# A helical minibinder against ribosomal protein bS6

The starting design was an 82-residue helical minibinder that lay across the β-sheet of its target, small ribosomal subunit protein bS6 from Chloroflexota. All structures and binding effects described here were inferred by computation, and none was measured.

Target sequence: MRDYELVAIISPEVDEEGMSKIVEKVTQSINSRGGAVEEIKDWGKRRLAYPVRKFMDAEYIVARFKLMPKAIKELEREIGASGDILRYLVVNVSG

Starting binder sequence: QLEAFRERLDGGLTAYESALAIIVNYRASGGEDPSPERAKELDEKIEKFLENPSIAEELLEVAEKISEENEKRYEERRRAEQ

In silico complex, binder last:
């Protein structure tokens, strides 16, 4: 198990119910691969420094979690397949 | 100094967290920039930050300059496409 952070930007057209479903989906994706989510932060809607698909803002979520390194690639594929997640970044924070 | 910078830039995010937010945003936009020199500078700062997160402030300074330029460029592109 290693410590990771996921930072994802979400379409600003997604409402609160949709955000809850995305958070739940990310959590389930990690748990189903034997990981554990330690914290999820909703950073809220923020002005983008670089516009994306005509959007000038987007919602940010950050998840801190533990997962086996070998499962990261499959997690990333599942997250990247979500249409509402515009982009993500996974960082190893174990040191 | 780092705490004060974080509070000014992102309304409560750390400089580290703001740097992550900028990286994700930049990559989502496709990494295009009307100023090749600034895009190169940003790419270099991103690589350094990923190796040593203590330089988050340097990355944010470049990103802020590019953000102002990109807002103007995006509006021009959007109008040209309409």
């Amino acid at each position: 198990m290693r410590d990771y952070e996921l930072v994802a930007i979400i379409s600003p057209e997604v409402d609160e119910e949709g955000m809850s479903k995305i958070v739940e989906k990310v959590t389930q994706s990690i748990n189903s691969r034997g990981g554990a989510v330690e914290e999820i932060k909703d950073w809220g809607k923020r002005r983008l420094a670089y516009p994306v698909r005509k959007f000038m803002d987007a919602e940010y979520i950050v998840a801190r979690f533990k997962l086996m390194p070998k499962a990261i690639k499959e997690l990333e594929r599942e997250i990247g397949a979500s249409g509402d997640i515009l982009r993500y970044l996974v960082v190893n924070v174990s040191g | 100094q780092l705490e004060a910078f974080r509070e000014r830039l992102d309304g409560g995010l750390t400089a580290y967290e703001s740097a992550l937010a900028i990286i994700v945003n930049y990559r989502a936009s496709g990494g295009e920039d009307p100023s090749p020199e600034r895009a190169k500078e940003l790419d270099e700062k991103i690589e350094k930050f990923l190796e040593n997160p203590s330089i988050a402030e340097e990355l944010l300074e470049v990103a802020e300059k590019i953000s102002e330029e990109n807002e103007k460029r995006y509006e021009e592109r959007r109008r040209a496409e309409q």

The binder's second helix supplied most of the interface. Its Leu20, Ile23 and Val24 covered a patch formed by target Val7, Ile9, Tyr88 and Leu89, while its Glu17 met target Lys41 and Trp43. Beside the sheet, a target loop presented Tyr50 to binder Asn25, Tyr26, Ser29, Leu42 and Ile66.

## Helices 2 and 4 against the sheet and loop

The Val24Arg+Arg27Ala+Ile66Val mutant's affinity probably sank far below that of the starting design. Binder Val24 had rested on the sheet's nonpolar patch, Arg27 on target Arg87, and Ile66 on target Tyr50, but the mutant could not be placed reliably. Burying a charge at position 24 was a plausible cause, although the three substitutions were not separated.

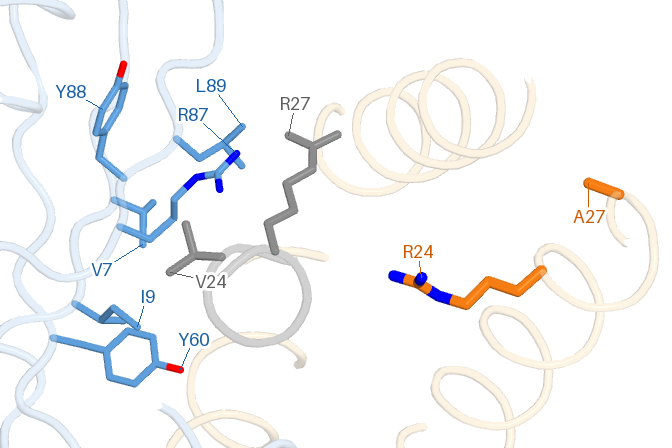
Val24Arg and Arg27Ala, laid onto the earlier pose near target Val7, Ile9, Arg87 and Leu89, with old side chains gray, new ones orange and target residues blue. These views use one predicted model apiece and draw its polar contacts as dashes; only those that persist from model to model count as bonds in the text.

The Ala28Asp mutant's affinity was estimated to be lower than that of the starting design. The binder's alanine had fitted against target Val52 and Arg87, and with aspartate no dependable binding mode emerged. The nearby arginine apparently could not repay the cost of crowding a carboxylate into that space.

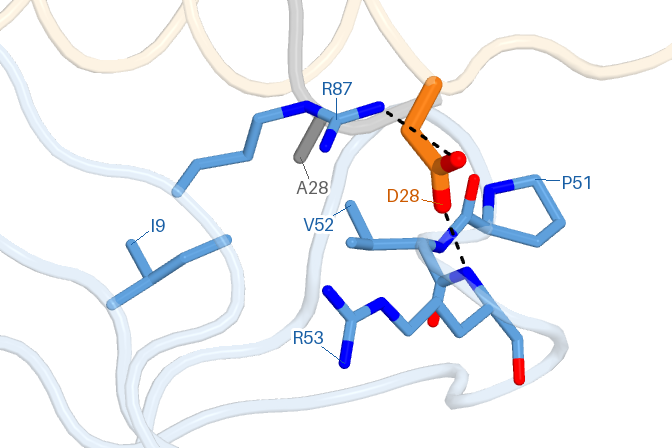
Ala28Asp beside target Pro51, Val52 and Arg87.

With Val24Met+Ile66Ser, predicted binding was diminished. The mutant's position was uncertain, so the former contacts with the target's sheet and Tyr50 could not be followed. Methionine may have been too long for the valine's site, or serine too polar for the aromatic ring.

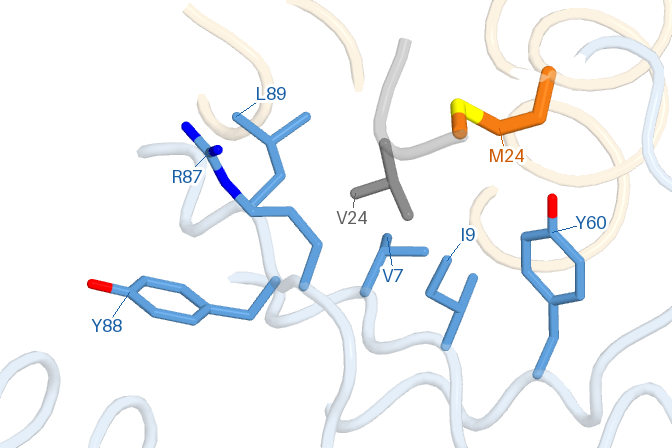
Val24Met, superimposed on the earlier pose among target Val7, Ile9, Tyr88 and Leu89.

The Ile66Ala mutant's affinity probably rose above that of the starting design. Alanine on the binder's fourth helix touched target Tyr50, as isoleucine had, so the contacts did not explain the gain. A smaller nonpolar neighbour may have let the ring settle more comfortably. This mutant became the best design so far, and Ala66 was carried forward.

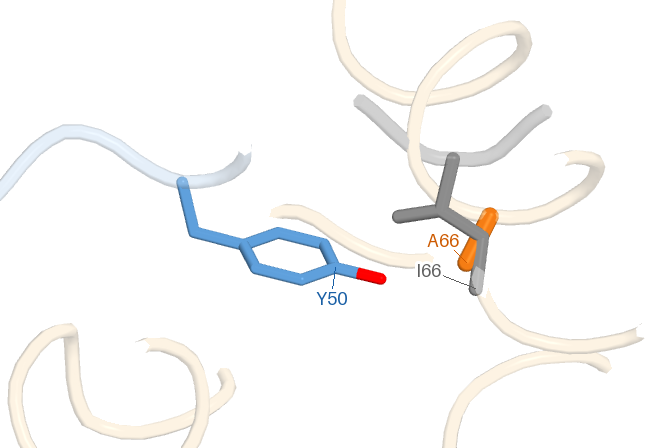
Ile66Ala next to target Tyr50.

## Helix 2 and the loop leading into it

The Glu17Lys+Ile22Tyr mutant's affinity was estimated to be close to that of the best design so far. Binder Lys17 lay against target Trp43 as glutamate had, despite the reversed charge. Binder Tyr22 kept the contact with target Tyr50 and added a hydrogen bond to it, while binder Leu13 lost touch with target Trp43. Gains and losses may have cancelled, and neither substitution was kept.

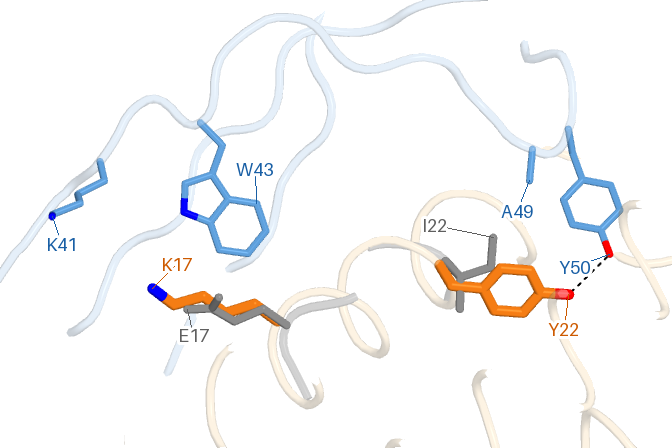
Glu17Lys and Ile22Tyr with target Lys41, Trp43, Ala49 and Tyr50.

With Leu20Phe+Ile23Ser, modelled binding was greatly diminished. Binder Leu20 had covered target Val7, and Ile23 had covered target Leu89, whereas the mutant had no well-defined placement. A bulky ring could have crowded the first site while serine left the second bare, but the share of each remained unknown.

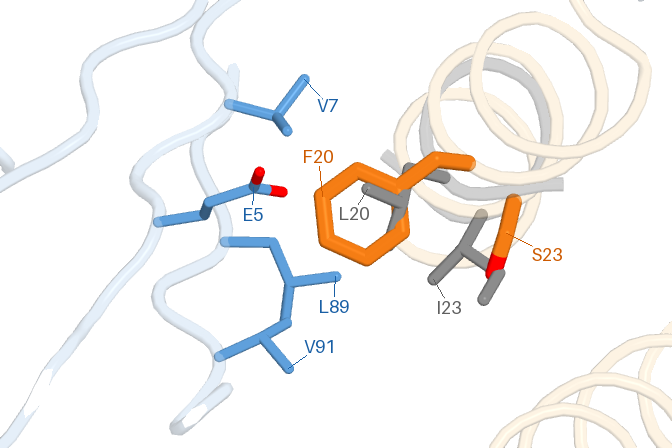
Leu20Phe and Ile23Ser facing target Val7, Leu89 and Val91.

The Gly11Pro mutant's affinity probably stayed level with the best design so far. Both residues only grazed target Arg46. The binder loop seemed to accept the rigid proline without profiting from it, and the design was left unchanged.

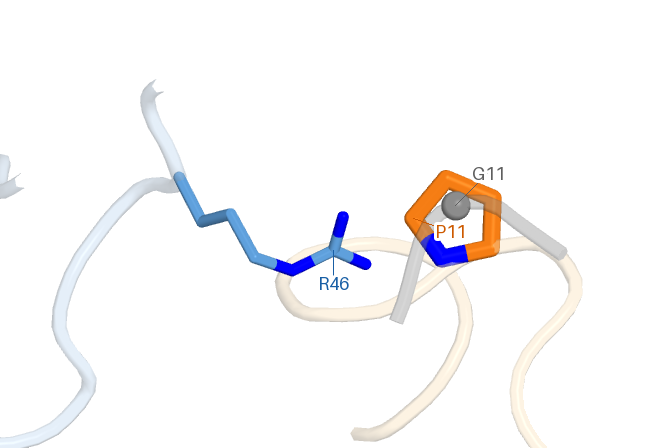
Gly11Pro near target Arg46.

The Glu17Ser mutant's affinity was estimated to be far lower than that of the best design so far. Glutamate had leaned on target Trp43, and serine yielded no trustworthy complex. Since lysine had been tolerated here alongside Ile22Tyr, a side chain long enough to lie along the indole ring likely mattered more than its charge.

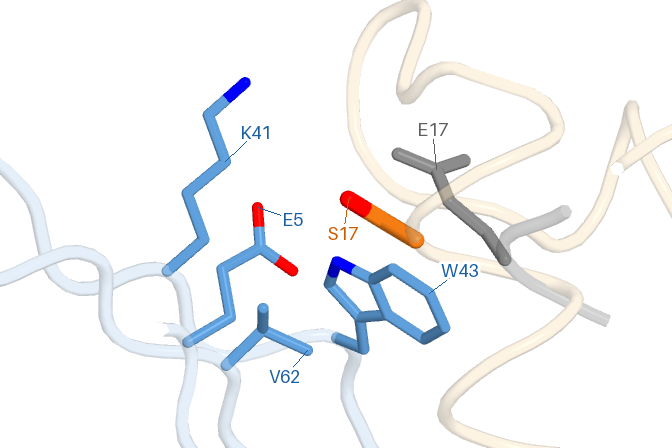
Glu17Ser with target Glu5, Lys41, Trp43 and Val62.

With Asn25Val, computed binding was sharply diminished. Binder Asn25 had nestled against target Leu48 and Tyr50 and hydrogen-bonded to the backbone of target Ala49 and Tyr50. The mutant found no convincing position. Valine has no side-chain amide, so it presumably left those backbone groups without a partner.

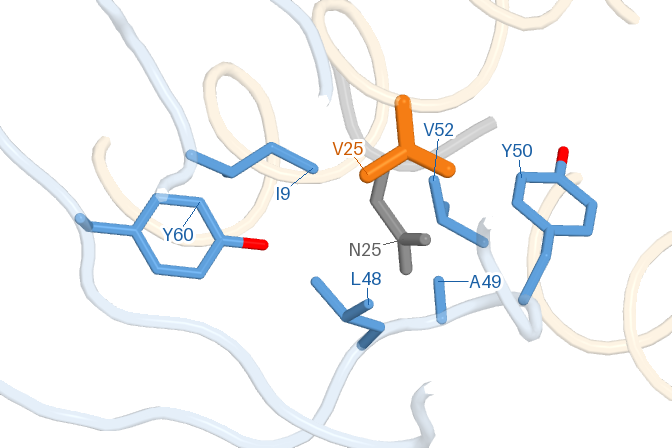
Asn25Val beside target Leu48, Ala49, Tyr50 and Tyr60.

The Tyr16His mutant's affinity probably remained level with the best design so far. Tyrosine had only skimmed target Glu5, Val91 and Val93. Histidine formed a hydrogen bond to that glutamate, and binder Glu17 regained a salt bridge with target Lys41. Such polar pairs compete with water, which may explain why they brought no clear benefit, and the substitution was not retained.

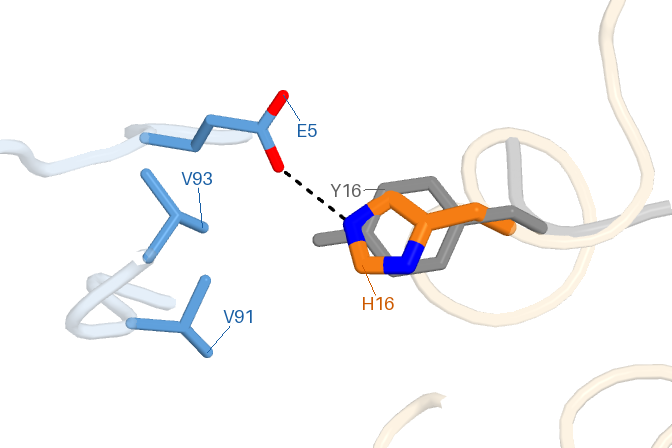
Tyr16His near target Glu5, Val91 and Val93.

The Arg27Pro mutant's affinity was estimated to be much lower than that of the best design so far. Binder Arg27 had shared a backbone hydrogen bond with target Arg87, and the mutant's arrangement on the target was unresolved. Proline lacks the amide hydrogen that a helix needs, so it likely distorted the main binding helix.

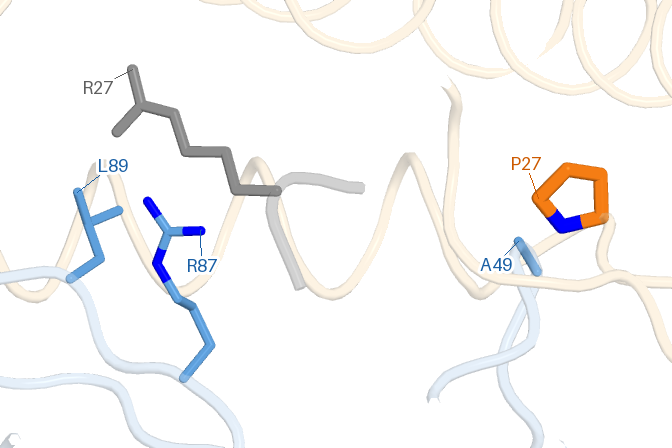
Arg27Pro, laid onto the earlier pose near target Arg87 and Leu89.

## Around the target's Arg46 and the Tyr50 loop

With Leu9Phe+Pro34Ile, predicted binding was greatly enhanced. On the binder's first helix, Leu9 had merely brushed the target, whereas phenylalanine lay against target Arg47, Leu48 and Ala49. In a binder loop, Ile34 reached target Tyr50, where proline had made no lasting contact.

Binder Gly11 also gained a backbone hydrogen bond to target Arg46, binder Ser67 bonded to the backbone of target Ala49, and binder Asn70 met target Tyr50. Binder Ala21 lost its backbone bond to target Tyr60. The larger nonpolar side chains seemed to enclose the target loop more fully, though neither could be credited alone. Both were carried forward.

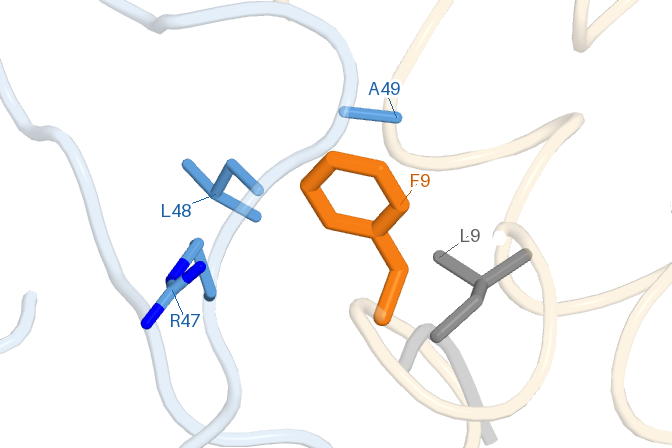
Leu9Phe alongside target Arg47, Leu48 and Ala49.

The Asp10Ala mutant's affinity probably rose above that of the best design so far. Both residues made only glancing contact with target Arg46, and binder Arg8 and Ile22 lost their respective contacts with target Arg47 and Tyr50. These changes did not account for the improvement. Ala10 was kept.

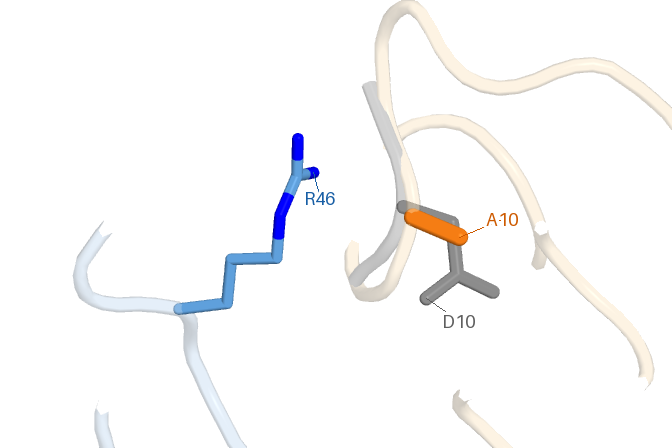
Asp10Ala near target Arg46.

The Ile23Glu+Asn25Tyr+Tyr74Glu mutant's affinity was estimated to be far lower than that of the best design so far. Binder Ile23 had covered target Leu89, Asn25 had held the target loop's backbone, and Tyr74 had rested on target Pro51 and Met56. No reliable complex was obtained. Loss of the asparagine fitted the Asn25Val result, but two new charges at nonpolar contacts could also have contributed.

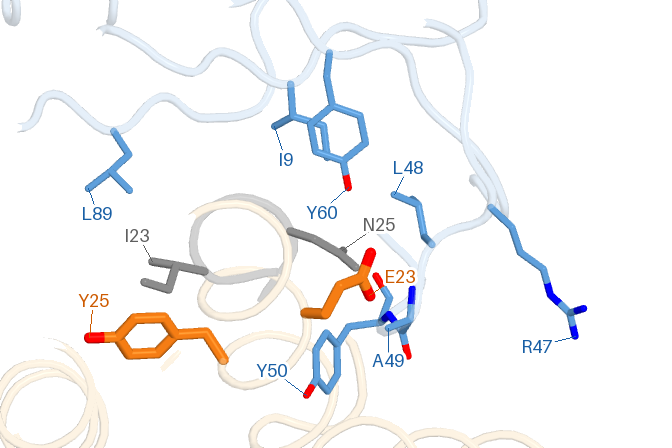
Ile23Glu and Asn25Tyr, superimposed on the earlier pose with target Leu48, Ala49, Tyr50 and Leu89.

With Tyr26Lys, modelled binding was strongly diminished. Lysine still touched target Tyr50, but other contacts shifted. Binder Phe9 moved from target Arg47 to Tyr60, binder Arg8 returned to target Arg47, and binder Ala21 traded contact with target Trp43 for a backbone bond to target Tyr60. A flexible, charged chain was apparently a poor replacement for an aromatic partner.

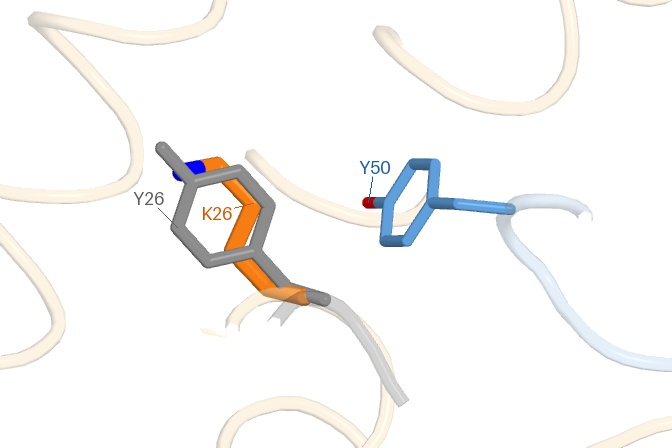
Tyr26Lys next to target Tyr50.

## Helices 1 and 4 beside the target's Ala49

The Gly11Pro+Ser67His+Tyr74Arg mutant's affinity probably climbed above that of the best design so far. Binder His67 preserved serine's hydrogen bond to the backbone of target Ala49 and its contact with target Tyr50, and also pressed against that alanine. Binder Pro11 kept the backbone bond to target Arg46, while Arg74 held target Pro51 but released Met56.

Elsewhere, binder Ala21 exchanged contact with target Trp43 for a backbone bond to target Tyr60, and binder Val24 left target Leu89. Proline alone had made little difference earlier, and the added packing at position 67 was a plausible but unproven explanation. All three substitutions were carried forward.

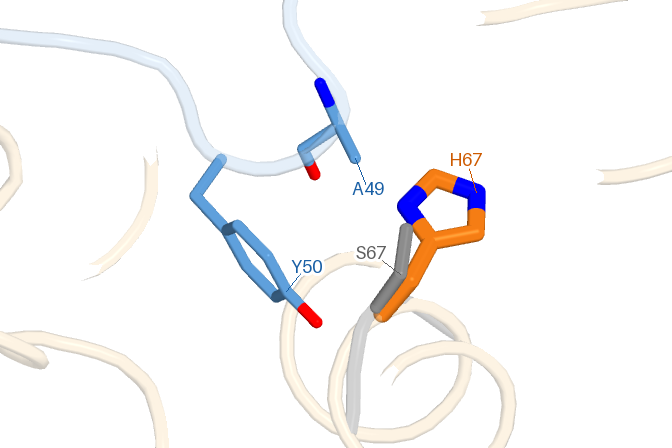
Ser67His beside target Ala49 and Tyr50.

The His67Tyr mutant's affinity was estimated to be close to that of the best design so far. Tyrosine still covered target Ala49 and Tyr50 but lacked the hydrogen bond, and binder Asn70 lost contact with target Tyr50. This suggested that a well-packed ring could suffice at this position. Histidine stayed.

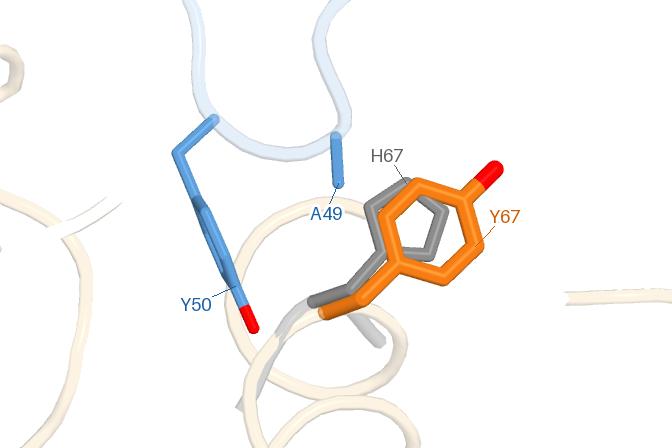
His67Tyr with target Ala49 and Tyr50.

With Arg8Glu+Phe9Gln+Ile22Tyr, computed binding was diminished. Binder Glu8 removed a positive charge from beside target Arg47 but hardly reached that residue. Binder Gln9 touched target Ala49 and bonded to its backbone, giving up phenylalanine's contacts with target Arg47 and Leu48. Binder Tyr22 lay against target Tyr50 and hydrogen-bonded to it, where isoleucine had made only faint contact.

Among other shifts, binder Ser29 gained a bond to the backbone of target Pro51, while binder Phe5, Arg27 and Ala63 lost interactions with target Ala49, Arg87 and Tyr50, respectively. The new hydrogen bonds seemingly did not make up for the lost packing, and the mutant was set aside.

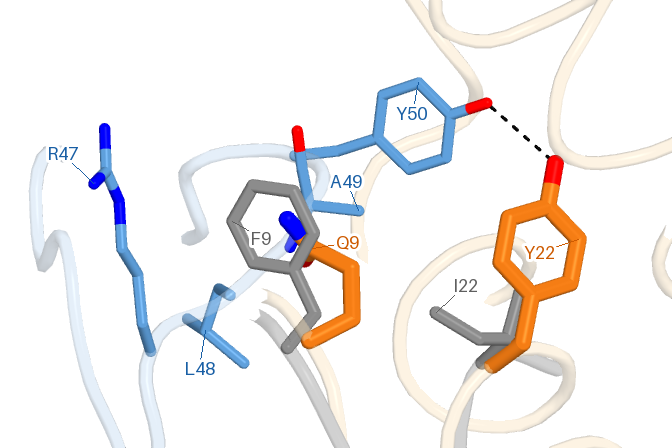
Phe9Gln and Ile22Tyr with target Arg47, Leu48, Ala49 and Tyr50.

## The whole interface

The best design overall carried Leu9Phe+Asp10Ala+Gly11Pro+Pro34Ile+Ile66Ala+Ser67His+Tyr74Arg. It was predicted to bind far better than the starting design, and its interface was modelled with confidence.

Final binder sequence: QLEAFRERFAPGLTAYESALAIIVNYRASGGEDISPERAKELDEKIEKFLENPSIAEELLEVAEKAHEENEKRREERRRAEQ

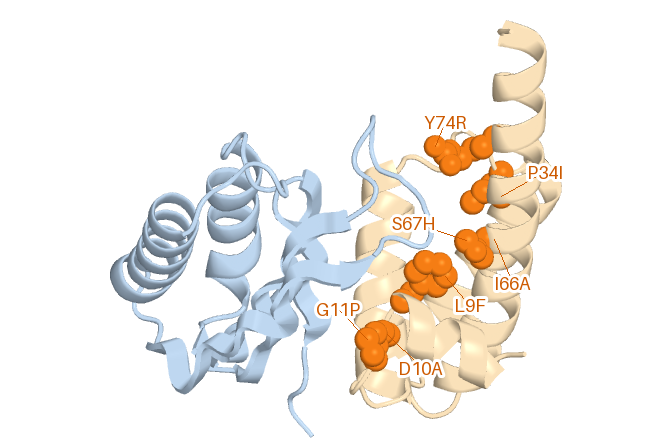
The final complex, with the target pale blue, the binder pale orange and the side chains that differ from the start as orange spheres.

Over the target's sheet, the predictions favored an unbroken binder helix bearing aliphatic residues at positions 20, 23 and 24, although these were changed only in combination. They also favored a small residue at 28 and a long side chain at 17 to meet target Trp43. Around the target's Tyr50 loop, they favored binder Asn25 for backbone hydrogen bonds, an aromatic ring at 26 and alanine at 66. Binder Phe9 and Ile34 were favored as a pair, and position 67 accepted either histidine or tyrosine.

The predictions disfavored proline at binder position 27, aspartate at 28, serine at 17, lysine at 26 and both replacements of Asn25, as well as combinations that put charge or extra bulk on the sheet's nonpolar patch. Additional hydrogen bonds did not reliably help. The designs with the best predicted binding kept the sheet covered and surrounded the target loop with closely fitting side chains.